The target is a fimbrial operon regulator from Proteus, possibly a single domain of it.

Target sequence: MNIDKNRGSDSLLLRKNIGNFIRESRIRKSLTGAQLGELLDVSQQQISRYENGITSINIETLDMILKLLDADWSEFYRKVLVVDIIKHKLKNSDSFPFYLRV

Starting nanobody (VHH), numbered sequentially along the chain, as is the target: DVQLVESGGGLVNPGGSLRLSCAASGRPNSKAAMGWFRQAPGKEREFVVAIRGDGSTEDAVSLEGRFTISRDNAKNTVYLQINSLRPEDTAVYYCASTYGPVSFPLSRSFVYLYWGQGTLVTVSS

Folding the sequences together gives this model.
């Protein structure tokens, strides 16, 4: 009964956490969403969709975003993936987020 | 996705000229801007010159036009012609590329997503 809710909730939460990280990193660089969009050759609306967790981001696009925002994968790991692992463990003591399961 | 490889660096006499090349491979974008930066020992990296996809250029005013950029889209290559070389021009020269077209000033280093490893130019004193 709870499996479908956990899978949907885990995926949505991860996308929102990734989106929040991007927004915070962009603001630290004093860039508007339109400016970041220009650097990536996408619309401001697409940046908003990334930042609000509405669409998924492939790993190559995420790597480009991190480079442009002067953020690295270790900061992303600490602020997004470790937080997600901790939240998942608190919610469900013996499981890992879906992207870490075999 | 895009690899930039500079070449043409070396030891030159003052007053001489040198041409650097930057070949882009992978999936380069012909609409992207490309530019040259340099870093002398102990100094911050500084803008030299850049060219947009439409062929318009921007150059550092302090370099007084001694640096000319050109672009060969068929070869995915940009060139830096350096004339009237001075010992102060001794630096590692880096090629850089934006992801696609941009409206920002090209002197701003944050607009460049891809960077080469650099080529050393030494002007004997």
């Amino acid at each position: 009964m709870n499996i479908d809710k956990n899978r949907g909730s885990d995926s949505l939460l991860l996308r929102k956490n990734i989106g929040n990280f991007i927004r915070e990193s962009r603001i630290r660089k004093s860039l508007t969403g339109a400016q970041l969009g220009e650097l990536l050759d996408v619309s401001q609306q697409q940046i908003s969709r990334y930042e609000n967790g509405i669409t998924s981001i492939n790993i190559e696009t995420l790597d480009m975003i991190l480079k442009l925002l002067d953020a690295d994968w270790s900061e992303f790991y600490r602020k997004v993936l470790v937080v997600d692992i901790i939240k998942h463990k608190l919610k469900n003591s013996d499981s890992f987020p879906f992207y870490l399961r075999v | 996705d895009v690899q930039l490889v500079e070449s043409g660096g070396g030891l030159v006499n003052p007053g001489g000229s040198l041409r650097l090349s930057c070949a882009a491979s992978g999936r380069p974008n012909s609409k992207a801007a490309m530019g040259w930066f340099r870093q002398a020992p102990g100094k911050e990296r500084e803008f030299v010159v850049a060219i947009r996809g439409d062929g318009s250029t921007e150059d550092a005013v302090s370099l007084e036009g001694r640096f000319t950029i050109s672009r060969d889209n068929a070869k995915n290559t940009v060139y830096l012609q350096i004339n009237s070389l001075r010992p102060e021009d001794t630096a590692v020269y880096y090629c850089a590329s934006t992801y696609g077209p941009v409206s920002f000033p090209l002197s701003r280093s944050f607009v460049y997503l891809y960077w080469g490893q650099g080529t050393l130019v030494t002007v004997s004193s």

All structures and binding outcomes here are in silico predictions from a model's assessment of the interface, not measurements.

Pro101→Val, in the nanobody's CDR3, leaves the ranking essentially unchanged. Proline only grazes the target's Glu38, and valine does the same, so swapping the rigid ring for a branched side chain appears to matter little. The starting design remains the reference.

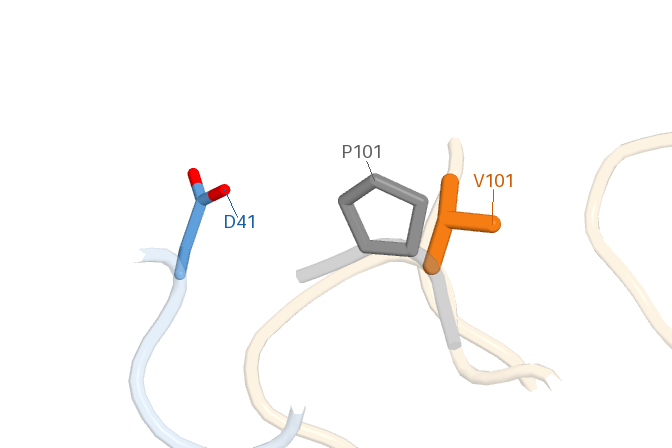
Pro101→Val near the target's Asp41, with the old side chain in gray, the new one in orange and target residues in blue. These views use one predicted model apiece and draw its polar contacts as dashes; the text follows the consensus of the predictions, so the two can differ.

Ser56→Arg in CDR2, with Tyr99→Arg and Val102→Ile in CDR3, outperforms the reference in silico. Arg99 keeps the tyrosine's packing against the target's Leu40, Asp41 and Met64 and adds a hydrogen bond to the Leu40 backbone. The larger Ile102 rests against the target's Glu38 and Leu39, which valine only brushed. Position 56 makes no lasting contact either way, and the binder's Leu113 loses touch with target Lys67. The new CDR3 contacts may explain the gain, though no single mutation can be credited. All three are carried into the new reference.

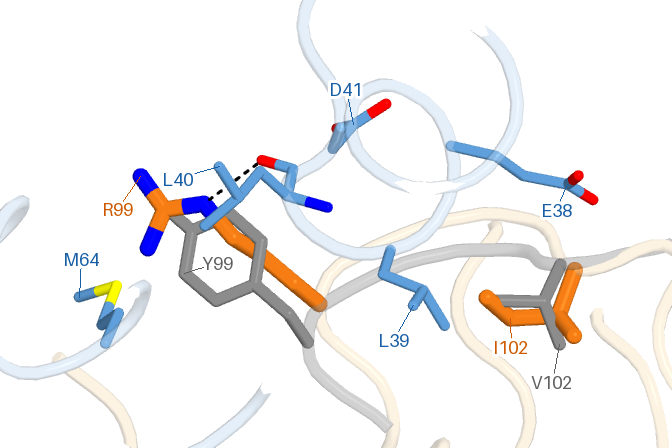
Tyr99→Arg and Val102→Ile beside target residues Glu38, Leu39, Leu40, Asp41 and Met64.

The CDR3 pair Pro101→Arg and Phe104→Thr ranks far lower, and the model cannot place the variant with confidence. In the reference, Pro101 is peripheral, whereas Phe104 lies across the target's loop residue Leu31 and helical Gln35, Glu38 and Leu39. A small, polar threonine is unlikely to cover that patch, although the arginine may also contribute.

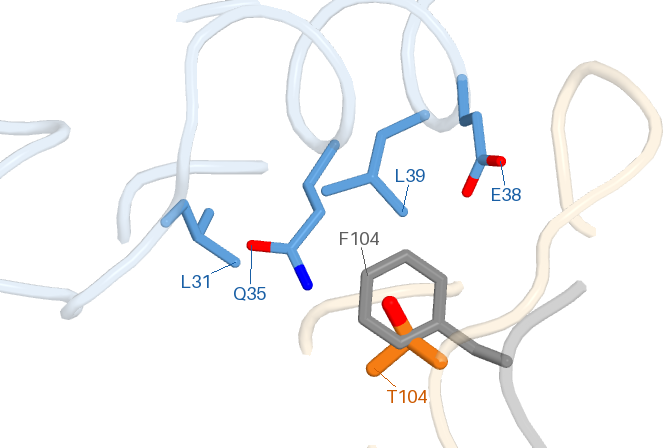
Phe104→Thr with the target's Leu31, Gln35, Glu38 and Leu39.

Combining Arg56→Ser with Pro101→Ser makes no appreciable difference to the ranking. Neither residue at 56 holds onto the target, and Ser101 skims target Glu38 where proline skimmed both Glu38 and Asp41. Both positions seem tolerant here, and the reference keeps Arg56 and Pro101.

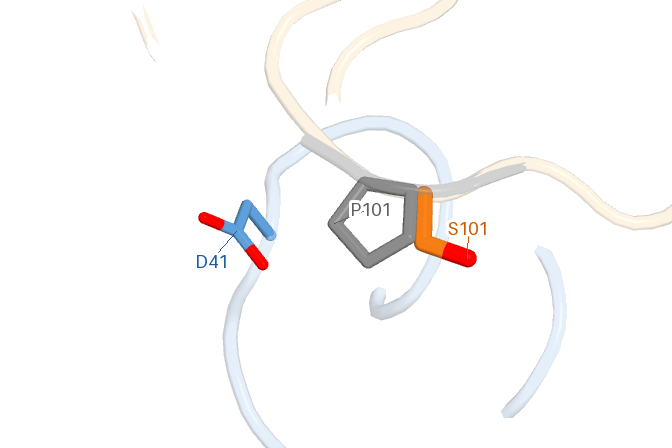
Pro101→Ser next to the target's Asp41.

Ser103→Lys together with Phe104→Tyr is disfavored by the calculation, which finds no reliable binding geometry. In the reference, Ser103 hydrogen-bonds to the target's Glu38 through both its backbone and its side chain. Lysine might seem a natural partner for glutamate, but its long chain probably cannot reproduce this close arrangement. The hydroxyl added at 104 could share the blame.

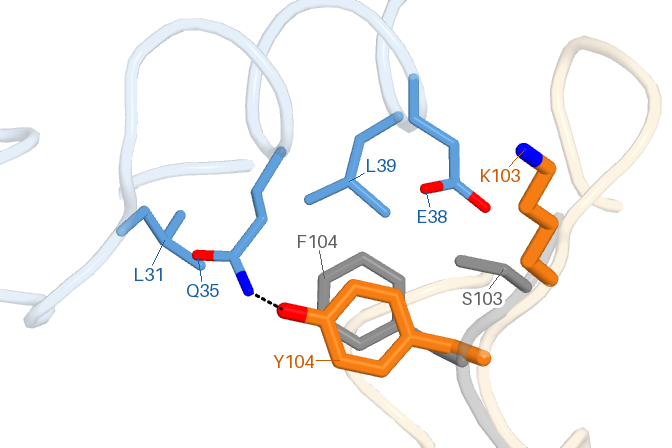
Ser103→Lys and Phe104→Tyr facing Leu31, Gln35, Glu38 and Leu39 of the target.

With Asn29→Ser in CDR1 and Arg99→Tyr in CDR3, the variant underperforms in silico. The shorter serine gives up the asparagine's faint contact with target Asp41. Tyr99 still lies against the target's Leu40, Asp41 and Met64 but lacks the hydrogen bond to the Leu40 backbone, and the binder's Ile102 comes away from target Leu39. Either mutation could be responsible.

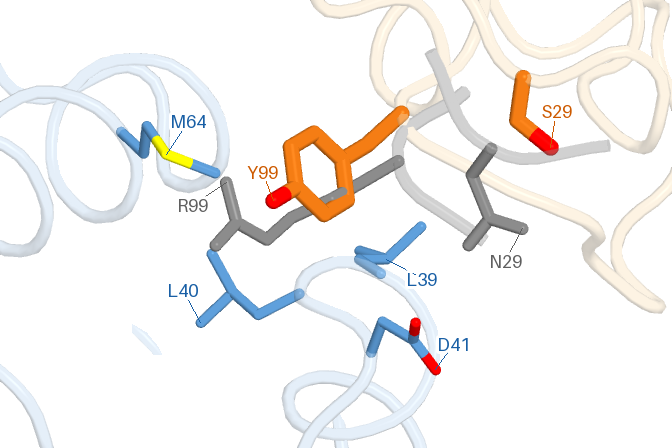
Arg99→Tyr and Asn29→Ser near the target's Leu39, Leu40, Asp41 and Met64.

Arg99→Leu alone is predicted to destabilize the complex. Leucine touches the same target residues, Leu40, Asp41 and Met64, but its side chain cannot donate the hydrogen bond to the Leu40 backbone, and the binder's Ile102 again loses target Leu39. This site mixes nonpolar side chains with backbone and a carboxylate, so it may prefer a longer residue with a polar tip.

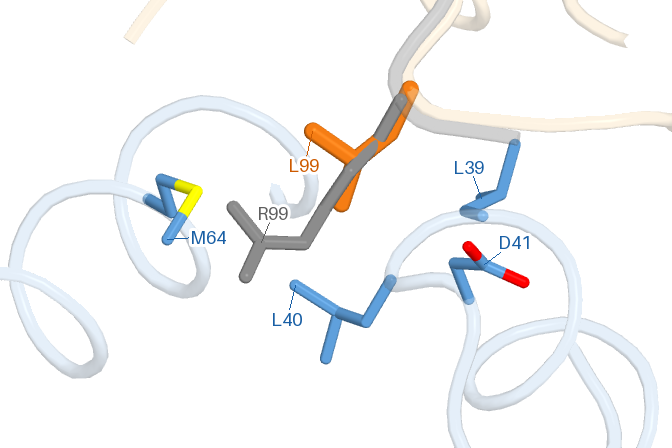
Arg99→Leu with target residues Leu39, Leu40, Asp41 and Met64.

The CDR3 triple mutant Pro101→His, Ile102→Asn and Leu113→Ile ranks lower. His101 stays marginal, and Ile113 meets the target's helical Met64 and Leu68 just as leucine did. Asn102 keeps target Glu38 but loses Leu39, while the binder's Phe104 slips off Glu38. An amide is a poor partner for a leucine side chain, which makes position 102 a plausible, though unisolated, cause.

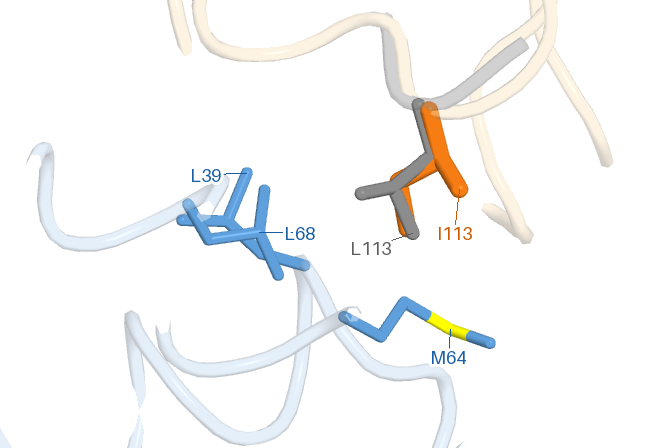
Leu113→Ile beside the target's Leu39, Met64 and Leu68.

The calculation disfavors Arg99→Asn paired with Tyr114→Leu, also in CDR3, and leaves the variant's placement uncertain. Asparagine is polar but probably too short to span the target's Leu40, Asp41 and Met64 as arginine does. Tyr114 has only a glancing contact with Met64 in the reference, though a role in supporting the loop cannot be excluded.

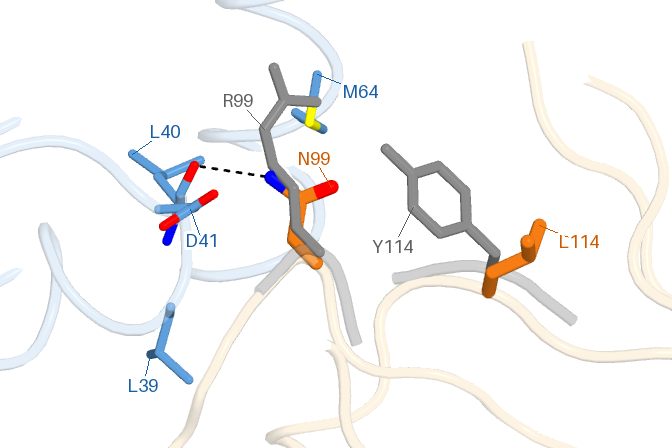
Arg99→Asn and Tyr114→Leu near Leu39, Leu40, Asp41 and Met64 of the target.

Ser103→Arg with Phe104→Ser underperforms by a wide margin in silico, and no trustworthy complex emerges. The mutations replace both the serine that hydrogen-bonds to target Glu38 and the ring that covers target Leu31, Gln35, Glu38 and Leu39. A positive charge near Glu38 apparently cannot make up for disturbing this small-then-aromatic pair.

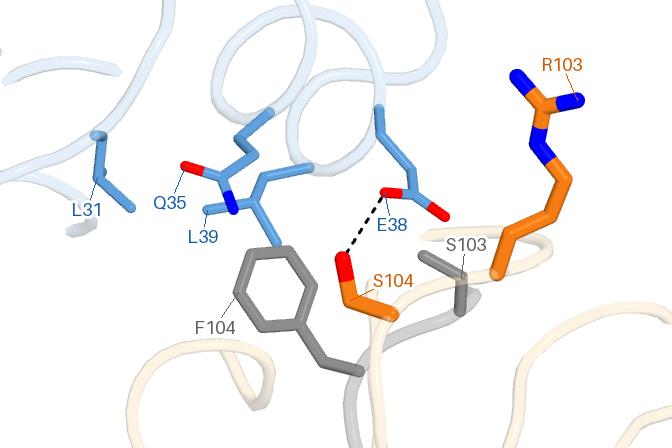
Ser103→Arg and Phe104→Ser with the target's Leu31, Gln35, Glu38 and Leu39.

On its own, Arg99→Val ranks far lower, with no dependable fit to the target. Valine is short, branched near the backbone and without a polar group, so it probably neither fills the space along target Leu40, Asp41 and Met64 nor replaces the hydrogen bond. Its larger penalty compared with leucine suggests that reach matters here.

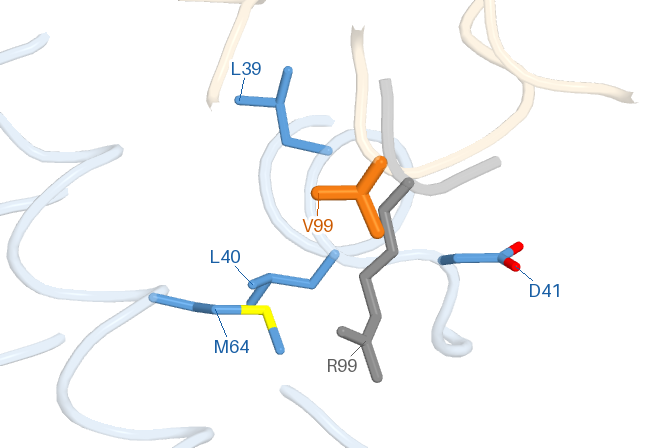
Arg99→Val opposite target residues Leu39, Leu40, Asp41 and Met64.

Phe104→Leu is disfavored by the calculation. Leucine retains the target's Gln35 but loses Leu31, Glu38 and Leu39. The binder's Phe110, also in CDR3, picks up Leu31 without recovering the loss. Hydrophobicity alone seems insufficient at 104, where a broad, flat ring can touch the helix and the nearby loop at once.

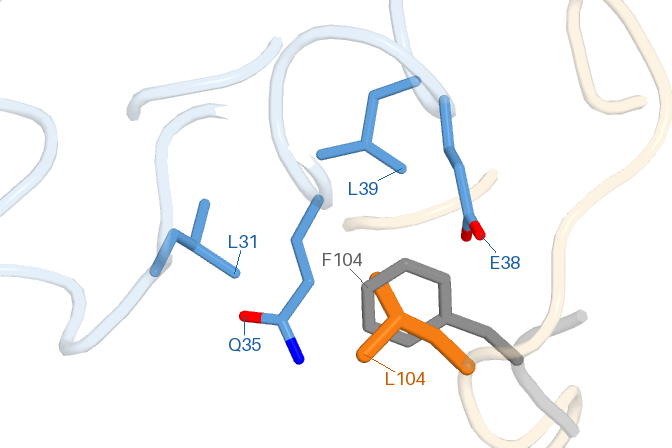
Phe104→Leu against the target's Leu31, Gln35, Glu38 and Leu39.

Arg99→Asn combined with Ile102→Tyr is predicted to destabilize the complex severely, and the model settles on no credible arrangement. Asparagine again shortens the residue facing target Leu40, Asp41 and Met64, while tyrosine puts a large ring where isoleucine fitted against target Glu38 and Leu39. Lost reach and added crowding are both plausible, and this variant cannot separate them.

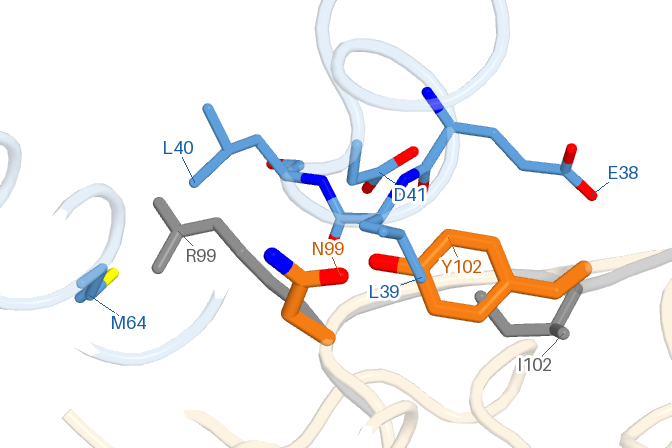
Arg99→Asn and Ile102→Tyr laid onto the reference pose, with the target's Glu38, Leu39, Leu40, Asp41 and Met64.

The single mutation Phe104→Tyr ranks lower. Tyrosine gains a hydrogen bond to target Gln35 and still packs against Gln35 and Leu39, and the binder's Leu113 regains target Lys67. However, the ring loses the target's Leu31 and Glu38. Accommodating the hydroxyl may shift it off part of the patch, at a cost the hydrogen bond does not repay.

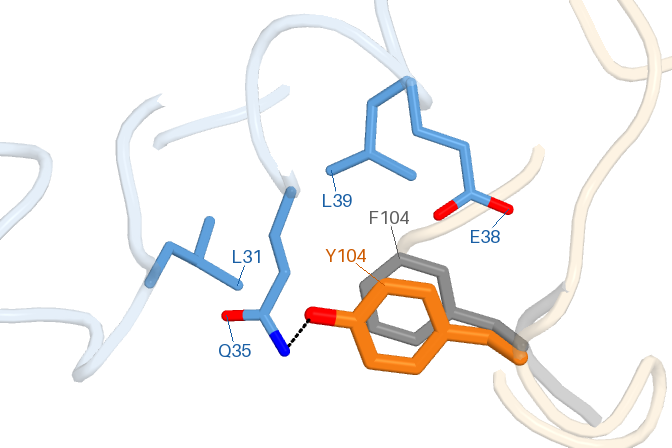
Phe104→Tyr among target residues Leu31, Gln35, Glu38 and Leu39.

Ile102→Phe plus Phe104→Leu is strongly disfavored by the calculation, which yields no convincing docked structure. Leucine at 104 already covered less of the target by itself, and the steeper fall here suggests that a ring at 102 adds to the damage. The spot beside target Glu38 and Leu39 may suit only a compact side chain.

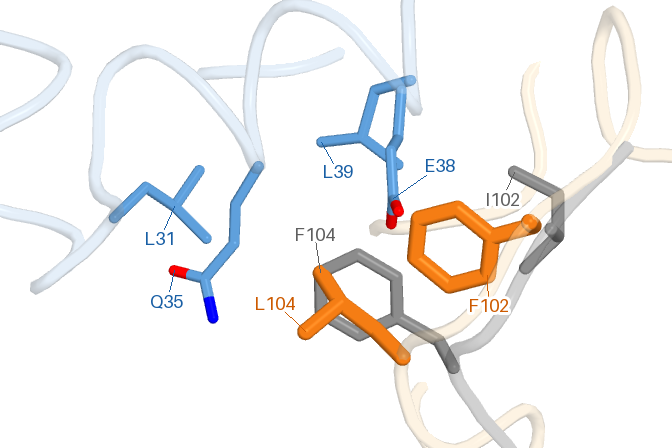
Ile102→Phe and Phe104→Leu near the target's Leu31, Gln35, Glu38 and Leu39.

Ile102→Val with Pro105→Leu, both in CDR3, is predicted to stabilize the complex. Val102 keeps contact with target Glu38 and Leu39, and neither proline nor leucine at 105 steadily touches the target. The changes appear elsewhere: the binder's Phe110 moves from target Leu39 to Lys29 and Leu31, Leu113 regains target Lys67, and Arg99 stops packing against target Asp41. Removing proline's backbone constraint may let the loop settle differently, but the two mutations are not tested separately. Both enter the new reference.

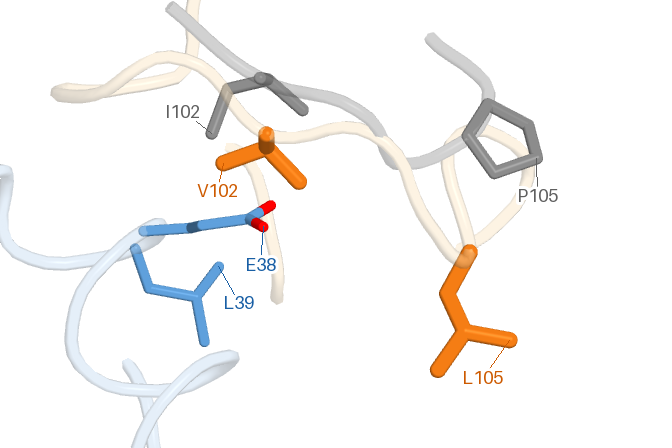
Ile102→Val and Pro105→Leu with the target's Glu38 and Leu39.

Arg99→Tyr, made on this updated reference, ranks higher. Tyrosine gives up the hydrogen bond to the target's Leu40 backbone but packs against Asp41 as well as Leu40 and Met64, while the binder's Val102 loses target Glu38. The arginine's hydrogen bond is therefore dispensable here, and the ring's wider coverage may be worth more. The earlier variant with this mutation also carried Ser29, Ile102 and Pro105, any of which might account for its lower rank. Tyr99 is carried forward.

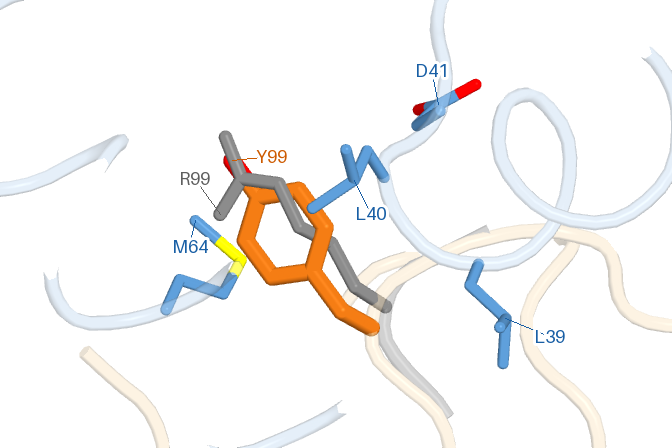
Arg99→Tyr beside Leu39, Leu40, Asp41 and Met64 of the target.

Three CDR3 mutations, Pro101→Gly, Phe110→Ile and Val111→Ile, together underperform heavily in silico. Gly101 loses the packing that proline now makes with target Asp41, Ile110 keeps target Lys29 but not Leu31, and Ile111 meets target Leu39 as valine did. The losses spread: the binder's Asn29 no longer hydrogen-bonds to Asp41, Val102 leaves Leu39 and Phe104 leaves Leu31. New polar contacts do not compensate, although binder Lys31 forms a salt bridge with Asp41 and binder Arg108 hydrogen-bonds to the backbone of target Lys29 and Ser30. A more flexible loop and a smaller residue at 110 could both erode the nonpolar packing.

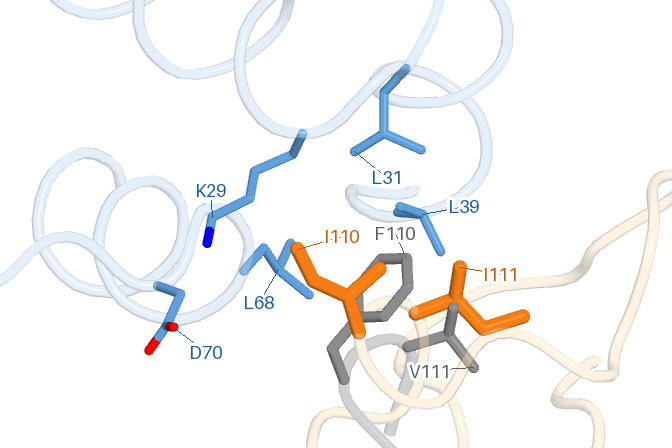
Phe110→Ile and Val111→Ile with the target's Lys29, Leu31, Leu39, Leu68 and Asp70.

Tyr99→Phe together with its CDR3 neighbor Gly100→Leu ranks far lower, leaving the binding mode unresolved. In the reference, Gly100 makes a backbone-to-backbone hydrogen bond with target Leu39, a close approach that a leucine side chain could obstruct. Phenylalanine also removes the hydroxyl from the ring lying along target Leu40, Asp41 and Met64, so the glycine cannot be singled out.

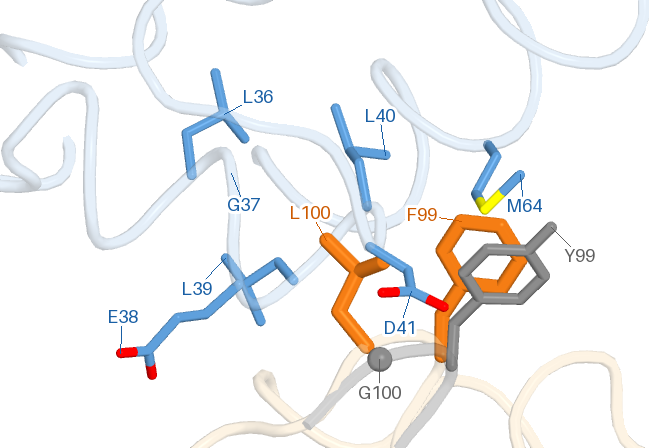
Tyr99→Phe and Gly100→Leu laid onto the reference pose, with target residues Leu36 through Asp41 and Met64.

The best design overall is the reference carrying Arg56, Tyr99, Val102 and Leu105: DVQLVESGGGLVNPGGSLRLSCAASGRPNSKAAMGWFRQAPGKEREFVVAIRGDGRTEDAVSLEGRFTISRDNAKNTVYLQINSLRPEDTAVYYCASTYGPVSFLLSRSFVYLYWGQGTLVTVSS

It ranks far higher than the start, with a predicted interface of moderate confidence. Because positions 99 and 102 have returned to their original residues, it differs only by Ser56→Arg and Pro105→Leu. Neither makes steady contact with the target, so direct contacts do not explain the gain. Reverting Arg56 alongside Pro101→Ser had little effect, which points tentatively to Leu105 acting through the shape of CDR3.

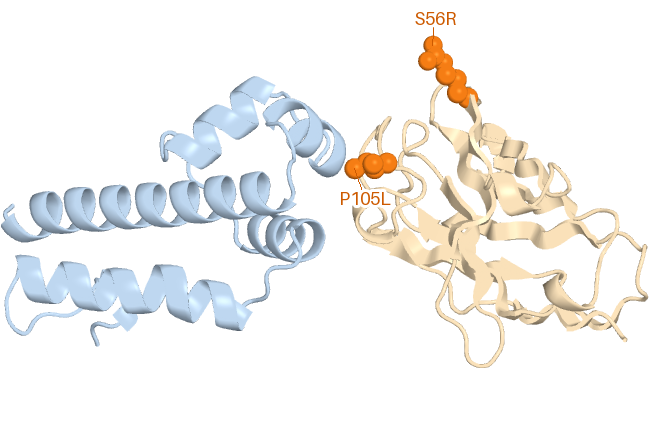
The whole final complex, with the target in pale blue, the nanobody in pale orange and the side chains that differ from the start as orange spheres.

Against this target, the predictions favor a CDR3 that follows the stretch from Gln35 to Asp41 and covers the nonpolar residues on either side. Binder position 99 does best with a long side chain ending in a polar group, with tyrosine preferred in the final loop, against target Leu40, Asp41 and Met64. Position 104 favors phenylalanine over both leucine and tyrosine, spanning target Leu31, Gln35, Glu38 and Leu39.

Combined mutations give less direct support for keeping Gly100 at the backbone of target Leu39, a compact valine or isoleucine at 102, Ser103 bonded to target Glu38, and Phe110 over target Lys29 and Leu31. The best design also places Val111 on target Leu39, Leu113 on target Met64, Lys67 and Leu68, and Asn29 in a hydrogen bond with target Asp41. Leu105 is worth retaining, while positions 56 and 101 look more tolerant in the backgrounds where their substitutions proved neutral.

The calculations argue against short or purely aliphatic residues at 99 and any of the tested replacements for Phe104. More tentatively, they disfavor bulk at 100, aromatic or polar residues at 102, and long basic residues at 103. Added hydrogen bonds or salt bridges bring no predicted benefit in the variants that also lose packing on the target's Leu31.